Student: How can a nanobody hold a surface where greasy rings sit among charged side chains, covering the first without stranding the second? The target is a helix-turn-helix domain-containing protein from Deinococcus.

Target sequence: MKTFRPAPEDAPVMLRPSQIVKRYSLPRDRVYRAISSGELPAYDAGSPARPAFLIREAHVEAWLESLRVAPTAPRGNK

Starting nanobody: EVQLQESGGGLVQAGGSLRLSCAASGSISSIYTLGWYRQAPGKQREVVAVILSNGAATYVDSVKGRFTISRDNAKNTVYLQMNSLKPEDTAVYYCNVFRSIGGVYEEWGKGTLVTVSS

Structure prediction before any mutation:
């Protein structure tokens, strides 16, 4: 496994949406919604007819921090 | 097209601080992920810090607690505050912008050299 390599030449670790869902036990719809909205930045290594998303690991980690429920923050509807 | 101009690099003694700036030529702040990467001689480029469009940030473990990424949307600028610098932080630092919504777009700055002497 390669770490800290940006694409194409120095690619960081890349994850597929299914790996994100499985590794972090996240709802599939939430992951895809984040990709489509741009909240979770992704490359599309597929075609227009058949997308194949790849997500830089650092982007996943930052996105997961945005989902953290703060201990002292007011609880709001998301 | 977005053009990136980095500044703030230079020579600094270990334990010192530097603030890197990266000014963007266009309006990019609302949908872009911004980042700082670095490349030491003979090594692969590595992530240092990333800040998402929603403000969430992450850091490589070696800089946590010492470096802070921030963005100033009014100035189209991303910053990297680097405190408690170590010789191991010596590298060329690159600014990065990335957007996937509306089509993948990524741009890199030309880099700014940071040299930390012991």
């Amino acid at each position: 496994m390669k770490t800290f390599r940006p694409a194409p030449e120095d690619a960081p670790v890349m994850l597929r949406p299914s790996q994100i869902v499985k590794r972090y036990s996240l709802p599939r719809d939430r992951v895809y919604r984040a990709i489509s909205s741009g909240e979770l930045p992704a490359y599309d290594a597929g075609s227009p007819a058949r997308p194949a998303f790849l997500i830089r690991e650092a982007h996943v980690e930052a996105w997961l921090e945005s989902l953290r429920v703060a201990p002292t923050a007011p609880r709001g509807n998301k | 097209e977005v053009q990136l101009q980095e500044s703030g690099g230079g020579l600094v003694q270990a334990g010192g601080s530097l603030r890197l700036s990266c000014a963007a030529s266009g309006s990019i702040s609302s949908i872009y992920t911004l980042g700082w990467y670095r490349q030491a001689p003979g090594k692969q480029r590595e992530v240092v810090a990333v800040i998402l469009s929603n403000g969430a940030a992450t850091y490589v473990d070696s800089v946590k607690g010492r470096f802070t990424i921030s963005r100033d949307n009014a100035k189209n600028t991303v910053y990297l505050q680097m405190n408690s610098l170590k010789p191991e932080d010596t590298a060329v630092y690159y600014c990065n912008v990335f957007r996937s919504i509306g089509g993948v777009y990524e741009e890199w700055g030309k880099g700014t050299l940071v040299t930390v002497s012991s």

Tutor: It has to match both shape and charge. Every structure and outcome here comes from computation, with no binding measured. Numbering runs sequentially along each chain, not by an antibody scheme.

At the start, the nanobody's T33, L52 and F98 gather around target P41, and its E106 forms a salt bridge with target R56. Each step alters the working design, the best nanobody so far, and is compared with it.

Student: Does T to W at position 33 favour or disfavour binding?

Tutor: It is predicted to disfavour binding. T33, in CDR1, rests against target P41 and H59. With tryptophan the complex cannot be placed reliably, perhaps because the double ring is too bulky there.

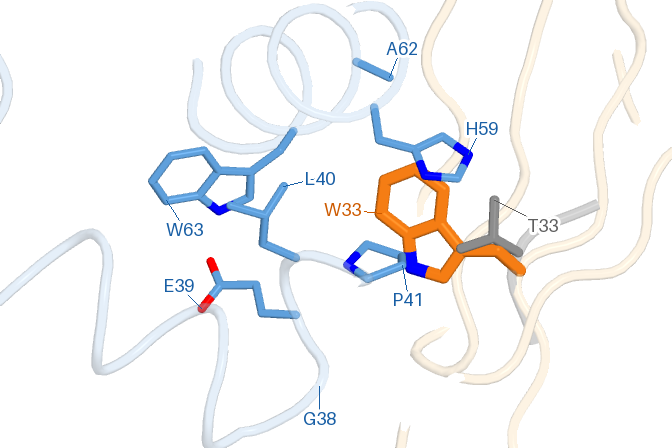
T to W at position 33 near target P41 and H59, with the old side chain gray, the new one orange and target residues blue. In every panel, a dashed line is a polar contact in that particular model; only those that persist from model to model count as bonds in the text.

Student: Do F to L at position 98 and I to Y at 101 bring stronger binding?

Tutor: No, predicted binding weakens, and the arrangement becomes uncertain. In CDR3, F98 covers target P41, A42, Y43 and H59, while I101 meets target S37 and G38. Leucine may cover less than the ring, but either change could be responsible.

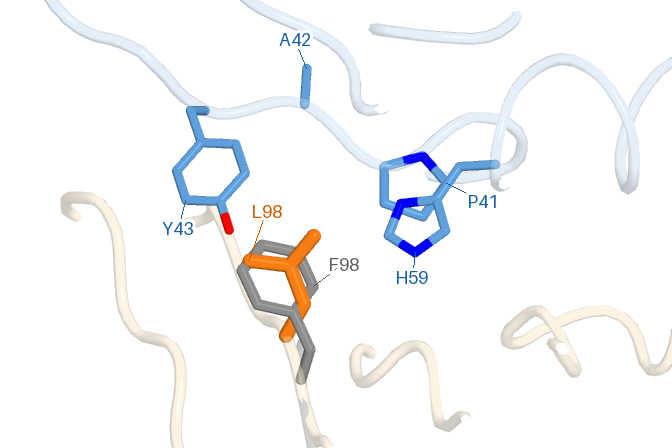
F to L at position 98, with target P41, A42, Y43 and H59.

Student: Is V to A at position 50 with L to R at 52 a gain-of-binding variant?

Tutor: No, it loses binding in the model, with no dependable fit. In CDR2, V50 only grazes target A58 and H59, but L52 lies against target P41, A62 and W63. A charge may suit that greasy patch poorly.

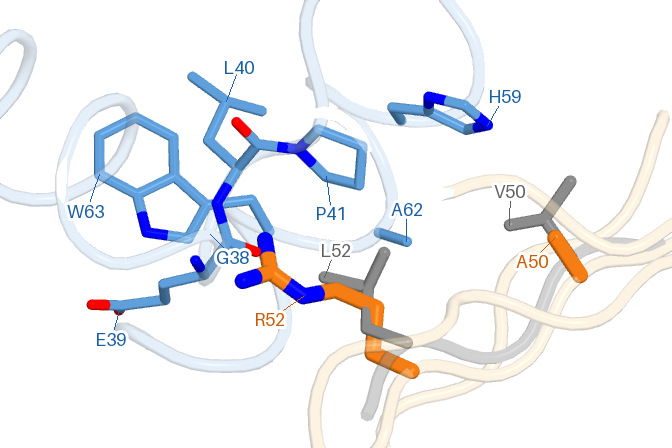
L to R at position 52 and V to A at 50, overlaid on the earlier pose near target P41, H59 and W63.

Student: Before I order L to P at position 52, F to M at 98 and S to D at 100, do they hurt binding?

Tutor: Yes, predicted binding suffers, and no clear complex emerges. All three original residues touch target P41, and S100 hydrogen-bonds to the backbone of target A42. Several supports change at once, so none can be singled out.

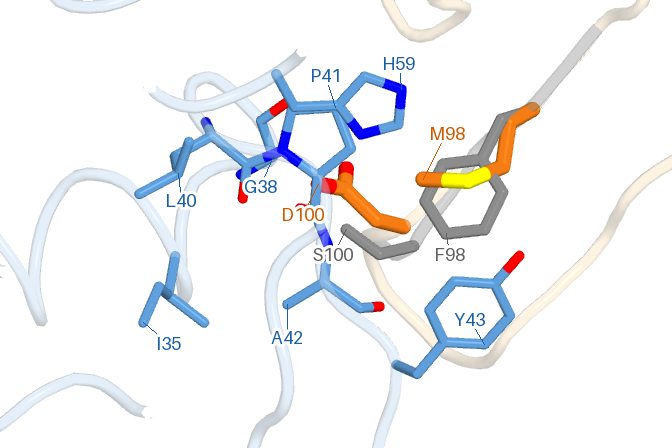
F to M at position 98 and S to D at 100, overlaid on the earlier pose near target P41, A42 and Y43.

Student: Do I to L at position 101 and E to L at 106 favour binding?

Tutor: They disfavour it in the prediction, leaving the placement unresolved. Leucine keeps position 101 greasy, but cannot reproduce E106's salt bridge to target R56 or hydrogen bond to target Y43. That seems the likelier cost.

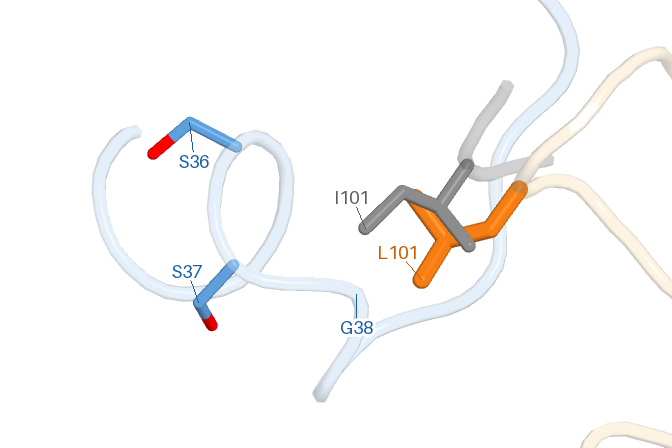
I to L at position 101, with target S36, S37 and G38.

Student: Do A to I at position 57, V to E at 104 and Y to F at 105 strengthen binding?

Tutor: Yes, stronger binding is predicted, and all three enter the working design. Like valine, E104 touches target Y43, but it adds a hydrogen bond to the backbone of target D44, despite their like charges. Position 57 still just brushes target E65, and 105 has no steady contact. The nanobody also shifts, bringing its framework residues Y37, R45 and W108 onto target P12. The credit is shared.

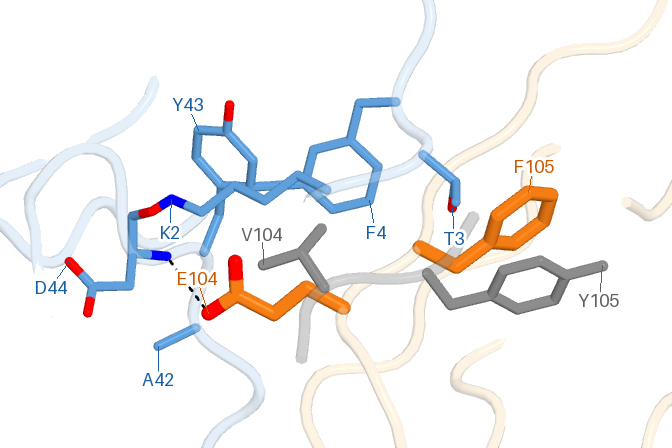
V to E at position 104 and Y to F at 105, with target F4, Y43 and D44.

Student: Would I to T at position 57, E to V at 104 and F to Y at 105 count as a gain?

Tutor: No, they lose predicted binding. T57 only skims the target, V104 gives up the hydrogen bond to target D44, and the nanobody's R45 and W108 leave target P12. New contacts, including a hydrogen bond from its Y37 to target R56, apparently do not compensate.

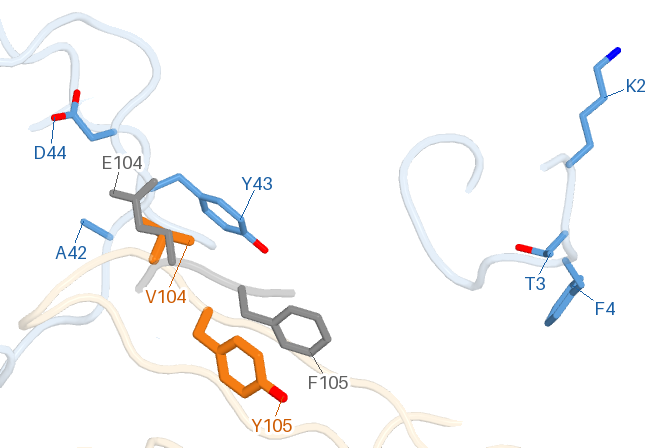
E to V at position 104 and F to Y at 105, with target F4, Y43 and D44.

Student: Does N to D at position 96 hurt binding?

Tutor: No, it is essentially neutral in the model, and N96 stays. An acid near target R56 sounds attractive, but both side chains make only glancing contact with it, and no salt bridge forms.

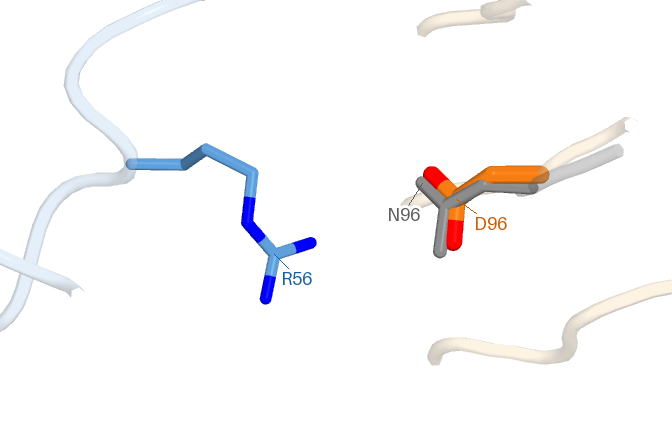
N to D at position 96, with target R56.

Student: How do T to V at position 33, A to S at 56 and E to Y at 106 affect binding?

Tutor: They strongly disfavour it in the prediction, and the fit is unsettled. Valine removes a hydroxyl beside target H59, serine adds one beside target S66, and tyrosine removes the charge paired with target R56. I suspect the last, without proof.

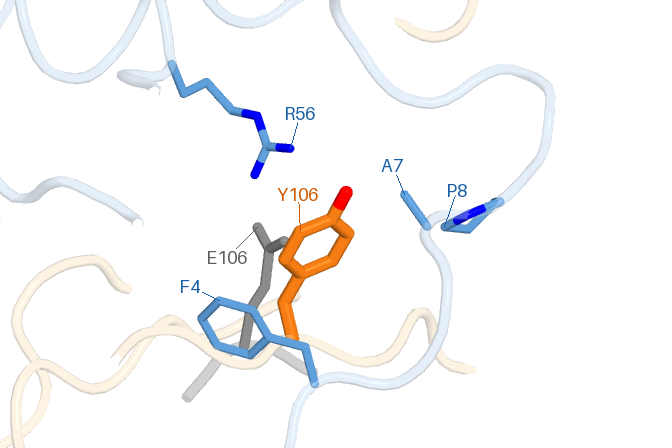
E to Y at position 106, overlaid on the earlier pose near target F4, P8 and R56.

Student: Do S to G at position 29 and T to S at 33 give stronger binding?

Tutor: Yes, the model predicts so, and both are kept. Position 29 makes no steady contact either way. Threonine simply rests on target H59, whereas serine also hydrogen-bonds to it. The nanobody resettles, its Y32 gaining target P41 and its V50 target A58, while a few other contacts lapse. The smaller side chain may permit this, though glycine's flexibility could contribute.

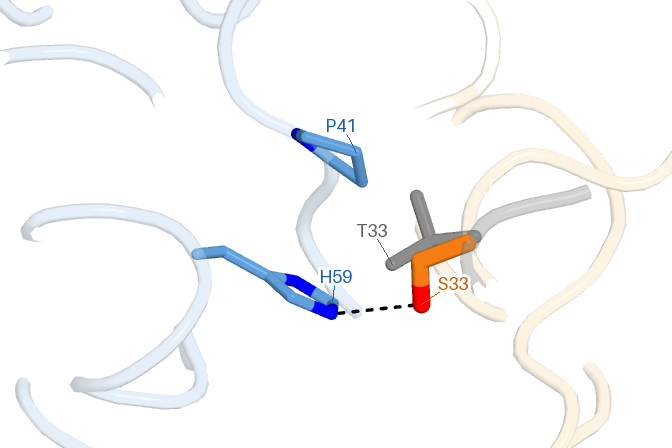
T to S at position 33, with target P41 and H59.

Student: Is L to F at position 52 with G to V at 103 a gain?

Tutor: No, it loses much predicted binding and has no reliable placement. L52 now nestles among target P41, H59, A62 and W63, where a ring may not fit. G103 hardly reaches target Y43, but valine could restrict the loop.

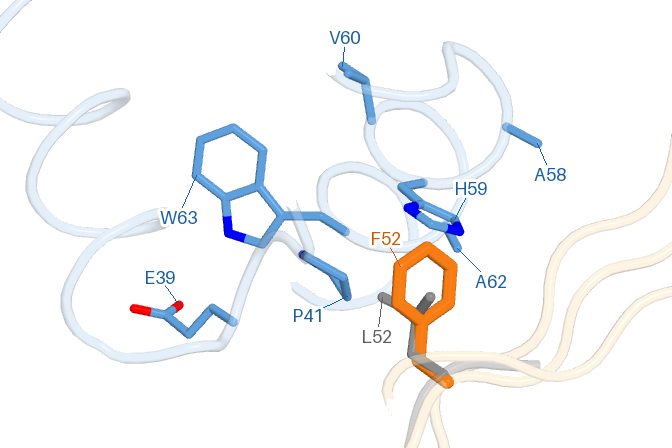
L to F at position 52, overlaid on the earlier pose near target P41, H59, A62 and W63.

Student: Before I order Y to H at position 32, F to E at 98 and E to D at 106, do they hurt?

Tutor: Yes, predicted binding suffers badly, with no trustworthy complex. Y32 and F98 both cover target P41, and their replacements are more polar. Aspartate keeps the charge at 106 but may fall short of target R56.

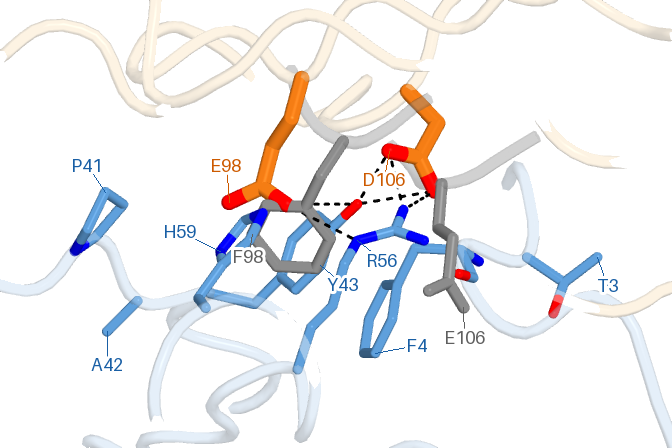
F to E at position 98 and E to D at 106, with target P41, Y43, R56 and H59.

Student: Does T to M at position 58 favour or disfavour binding?

Tutor: It is predicted to do neither, so T58 stays. Both of these CDR2 side chains lie along the target helix at A58, E61 and A62. The extra length finds no new partner.

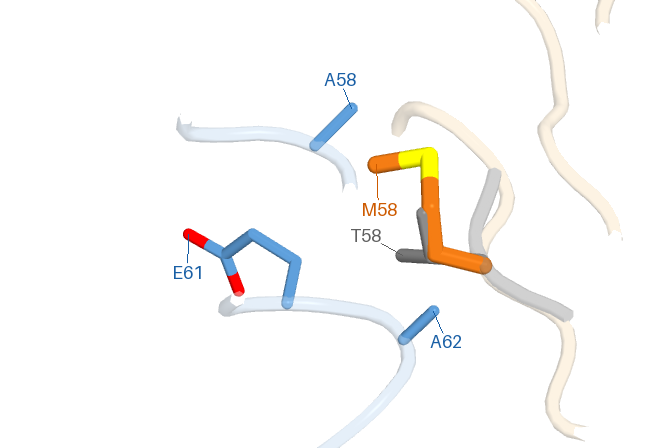
T to M at position 58, with target A58, E61 and A62.

Student: Do Y to L at position 32 and E to P at 106 strengthen binding?

Tutor: No, predicted binding weakens sharply, and the orientation is unclear. Leucine replaces the ring on target P41. Proline cannot form the salt bridge to target R56 and may also distort CDR3.

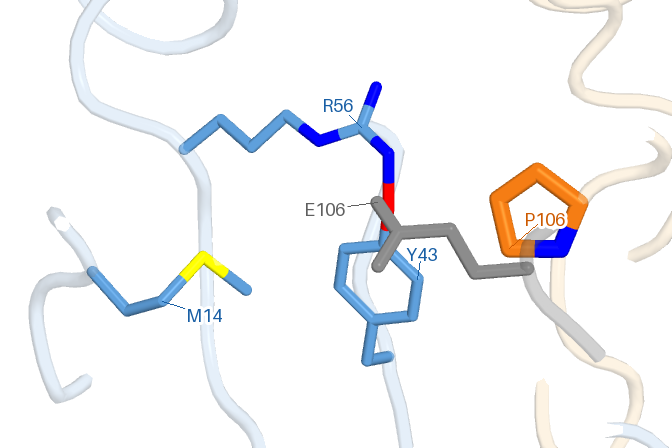
E to P at position 106, with target M14, Y43 and R56.

Student: Should E to D at position 107 be considered a gain?

Tutor: Yes, it gains predicted binding and joins the working design. Both acids form a salt bridge from CDR3 to target R5, so the contacts do not explain the difference. A shorter side chain might lose less freedom on pairing.

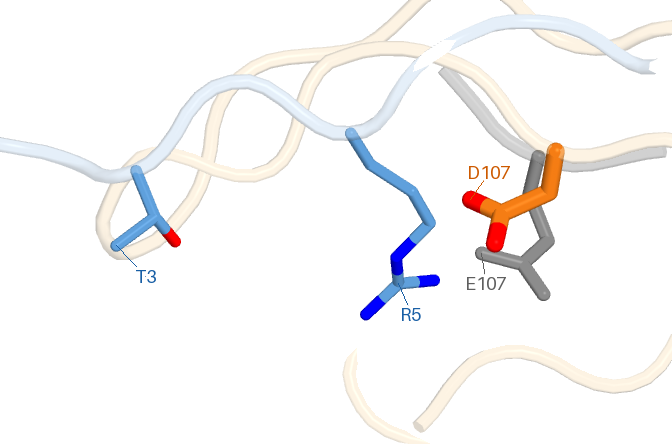
E to D at position 107, with target T3 and R5.

Student: Would L to Y at position 52, T to D at 58 and F to W at 98 hurt binding?

Tutor: Yes, severely in the model, which finds no convincing fit. L52 and F98, which now also reaches target M14, both contact target P41 and H59, so larger rings could crowd the site. D58 also brings an acid near target E61.

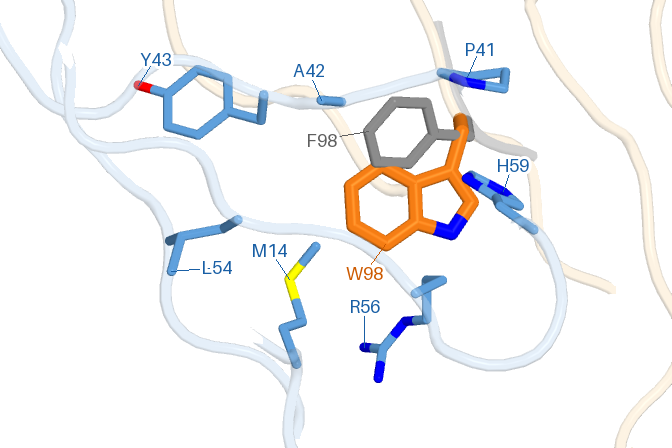
F to W at position 98, overlaid on the earlier pose near target M14, P41, Y43 and H59.

Student: Do S to Y at position 33 and E to D at 104 favour binding?

Tutor: They are predicted to disfavour it strongly, leaving the docking uncertain. Tyrosine is probably too large to preserve serine's hydrogen bond to target H59. E104 by now pairs with target R5, which aspartate may not reach.

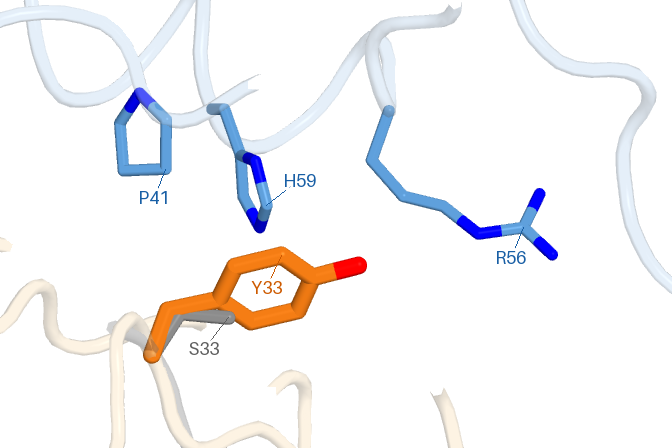
S to Y at position 33, overlaid on the earlier pose near target P41, R56 and H59.

Student: Does L to N at position 52 bring stronger binding?

Tutor: No, predicted binding weakens greatly, with no stable placement. Here the change stands alone. Asparagine is near leucine's size but polar, suggesting that the patch at target P41, H59 and A62 needs a greasy partner. The earlier variants hint that shape matters too.

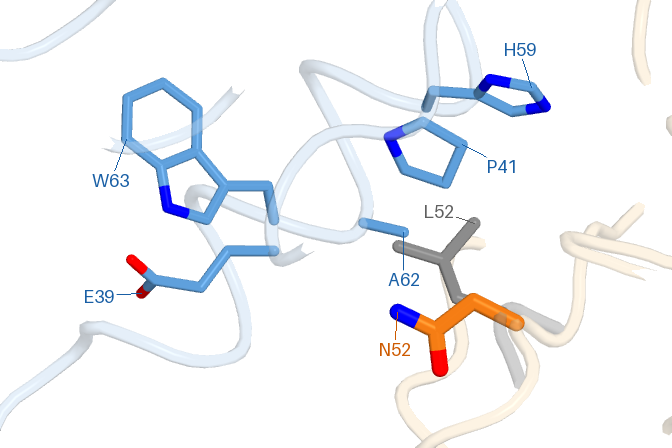
L to N at position 52, with target P41, H59, A62 and W63.

Student: Which design is best overall?

Tutor: The one carrying G29, S33, I57, E104, F105 and D107. It is predicted to bind far better than the start, with moderate confidence in the modelled interface.

Final nanobody: EVQLQESGGGLVQAGGSLRLSCAASGSIGSIYSLGWYRQAPGKQREVVAVILSNGAITYVDSVKGRFTISRDNAKNTVYLQMNSLKPEDTAVYYCNVFRSIGGEFEDWGKGTLVTVSS

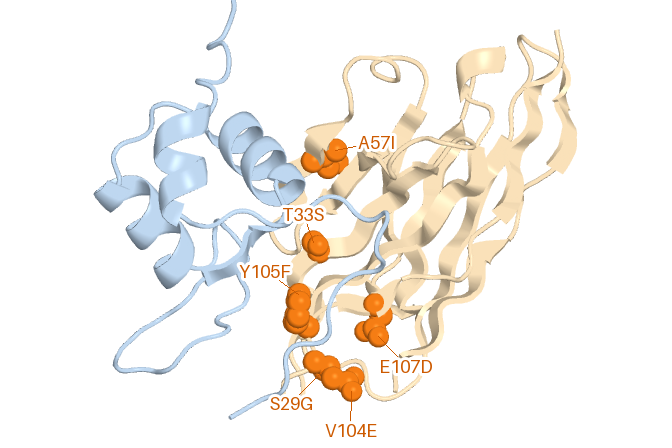
The final complex, with the target pale blue, the nanobody pale orange and side chains differing from the start as orange spheres.

Student: So what does this target want?

Tutor: The predictions favour a closely fitted nonpolar centre around target P41 and H59: leucine at nanobody position 52, phenylalanine at 98 and tyrosine at 32, with a small serine at 33 hydrogen-bonding to target H59. Around it they favour acids, with E106 facing target R56, and E104 and D107 facing target R5. The nanobody's F105 ends up against target F4, M14 and Y43, and its framework meets the target loop from P8 to P12.

They argue against bulk at 33, polarity or rings at 52, and replacing F98 or E106. Only tryptophan at 33 and asparagine at 52 show their cost in isolation, so the other warnings are less certain.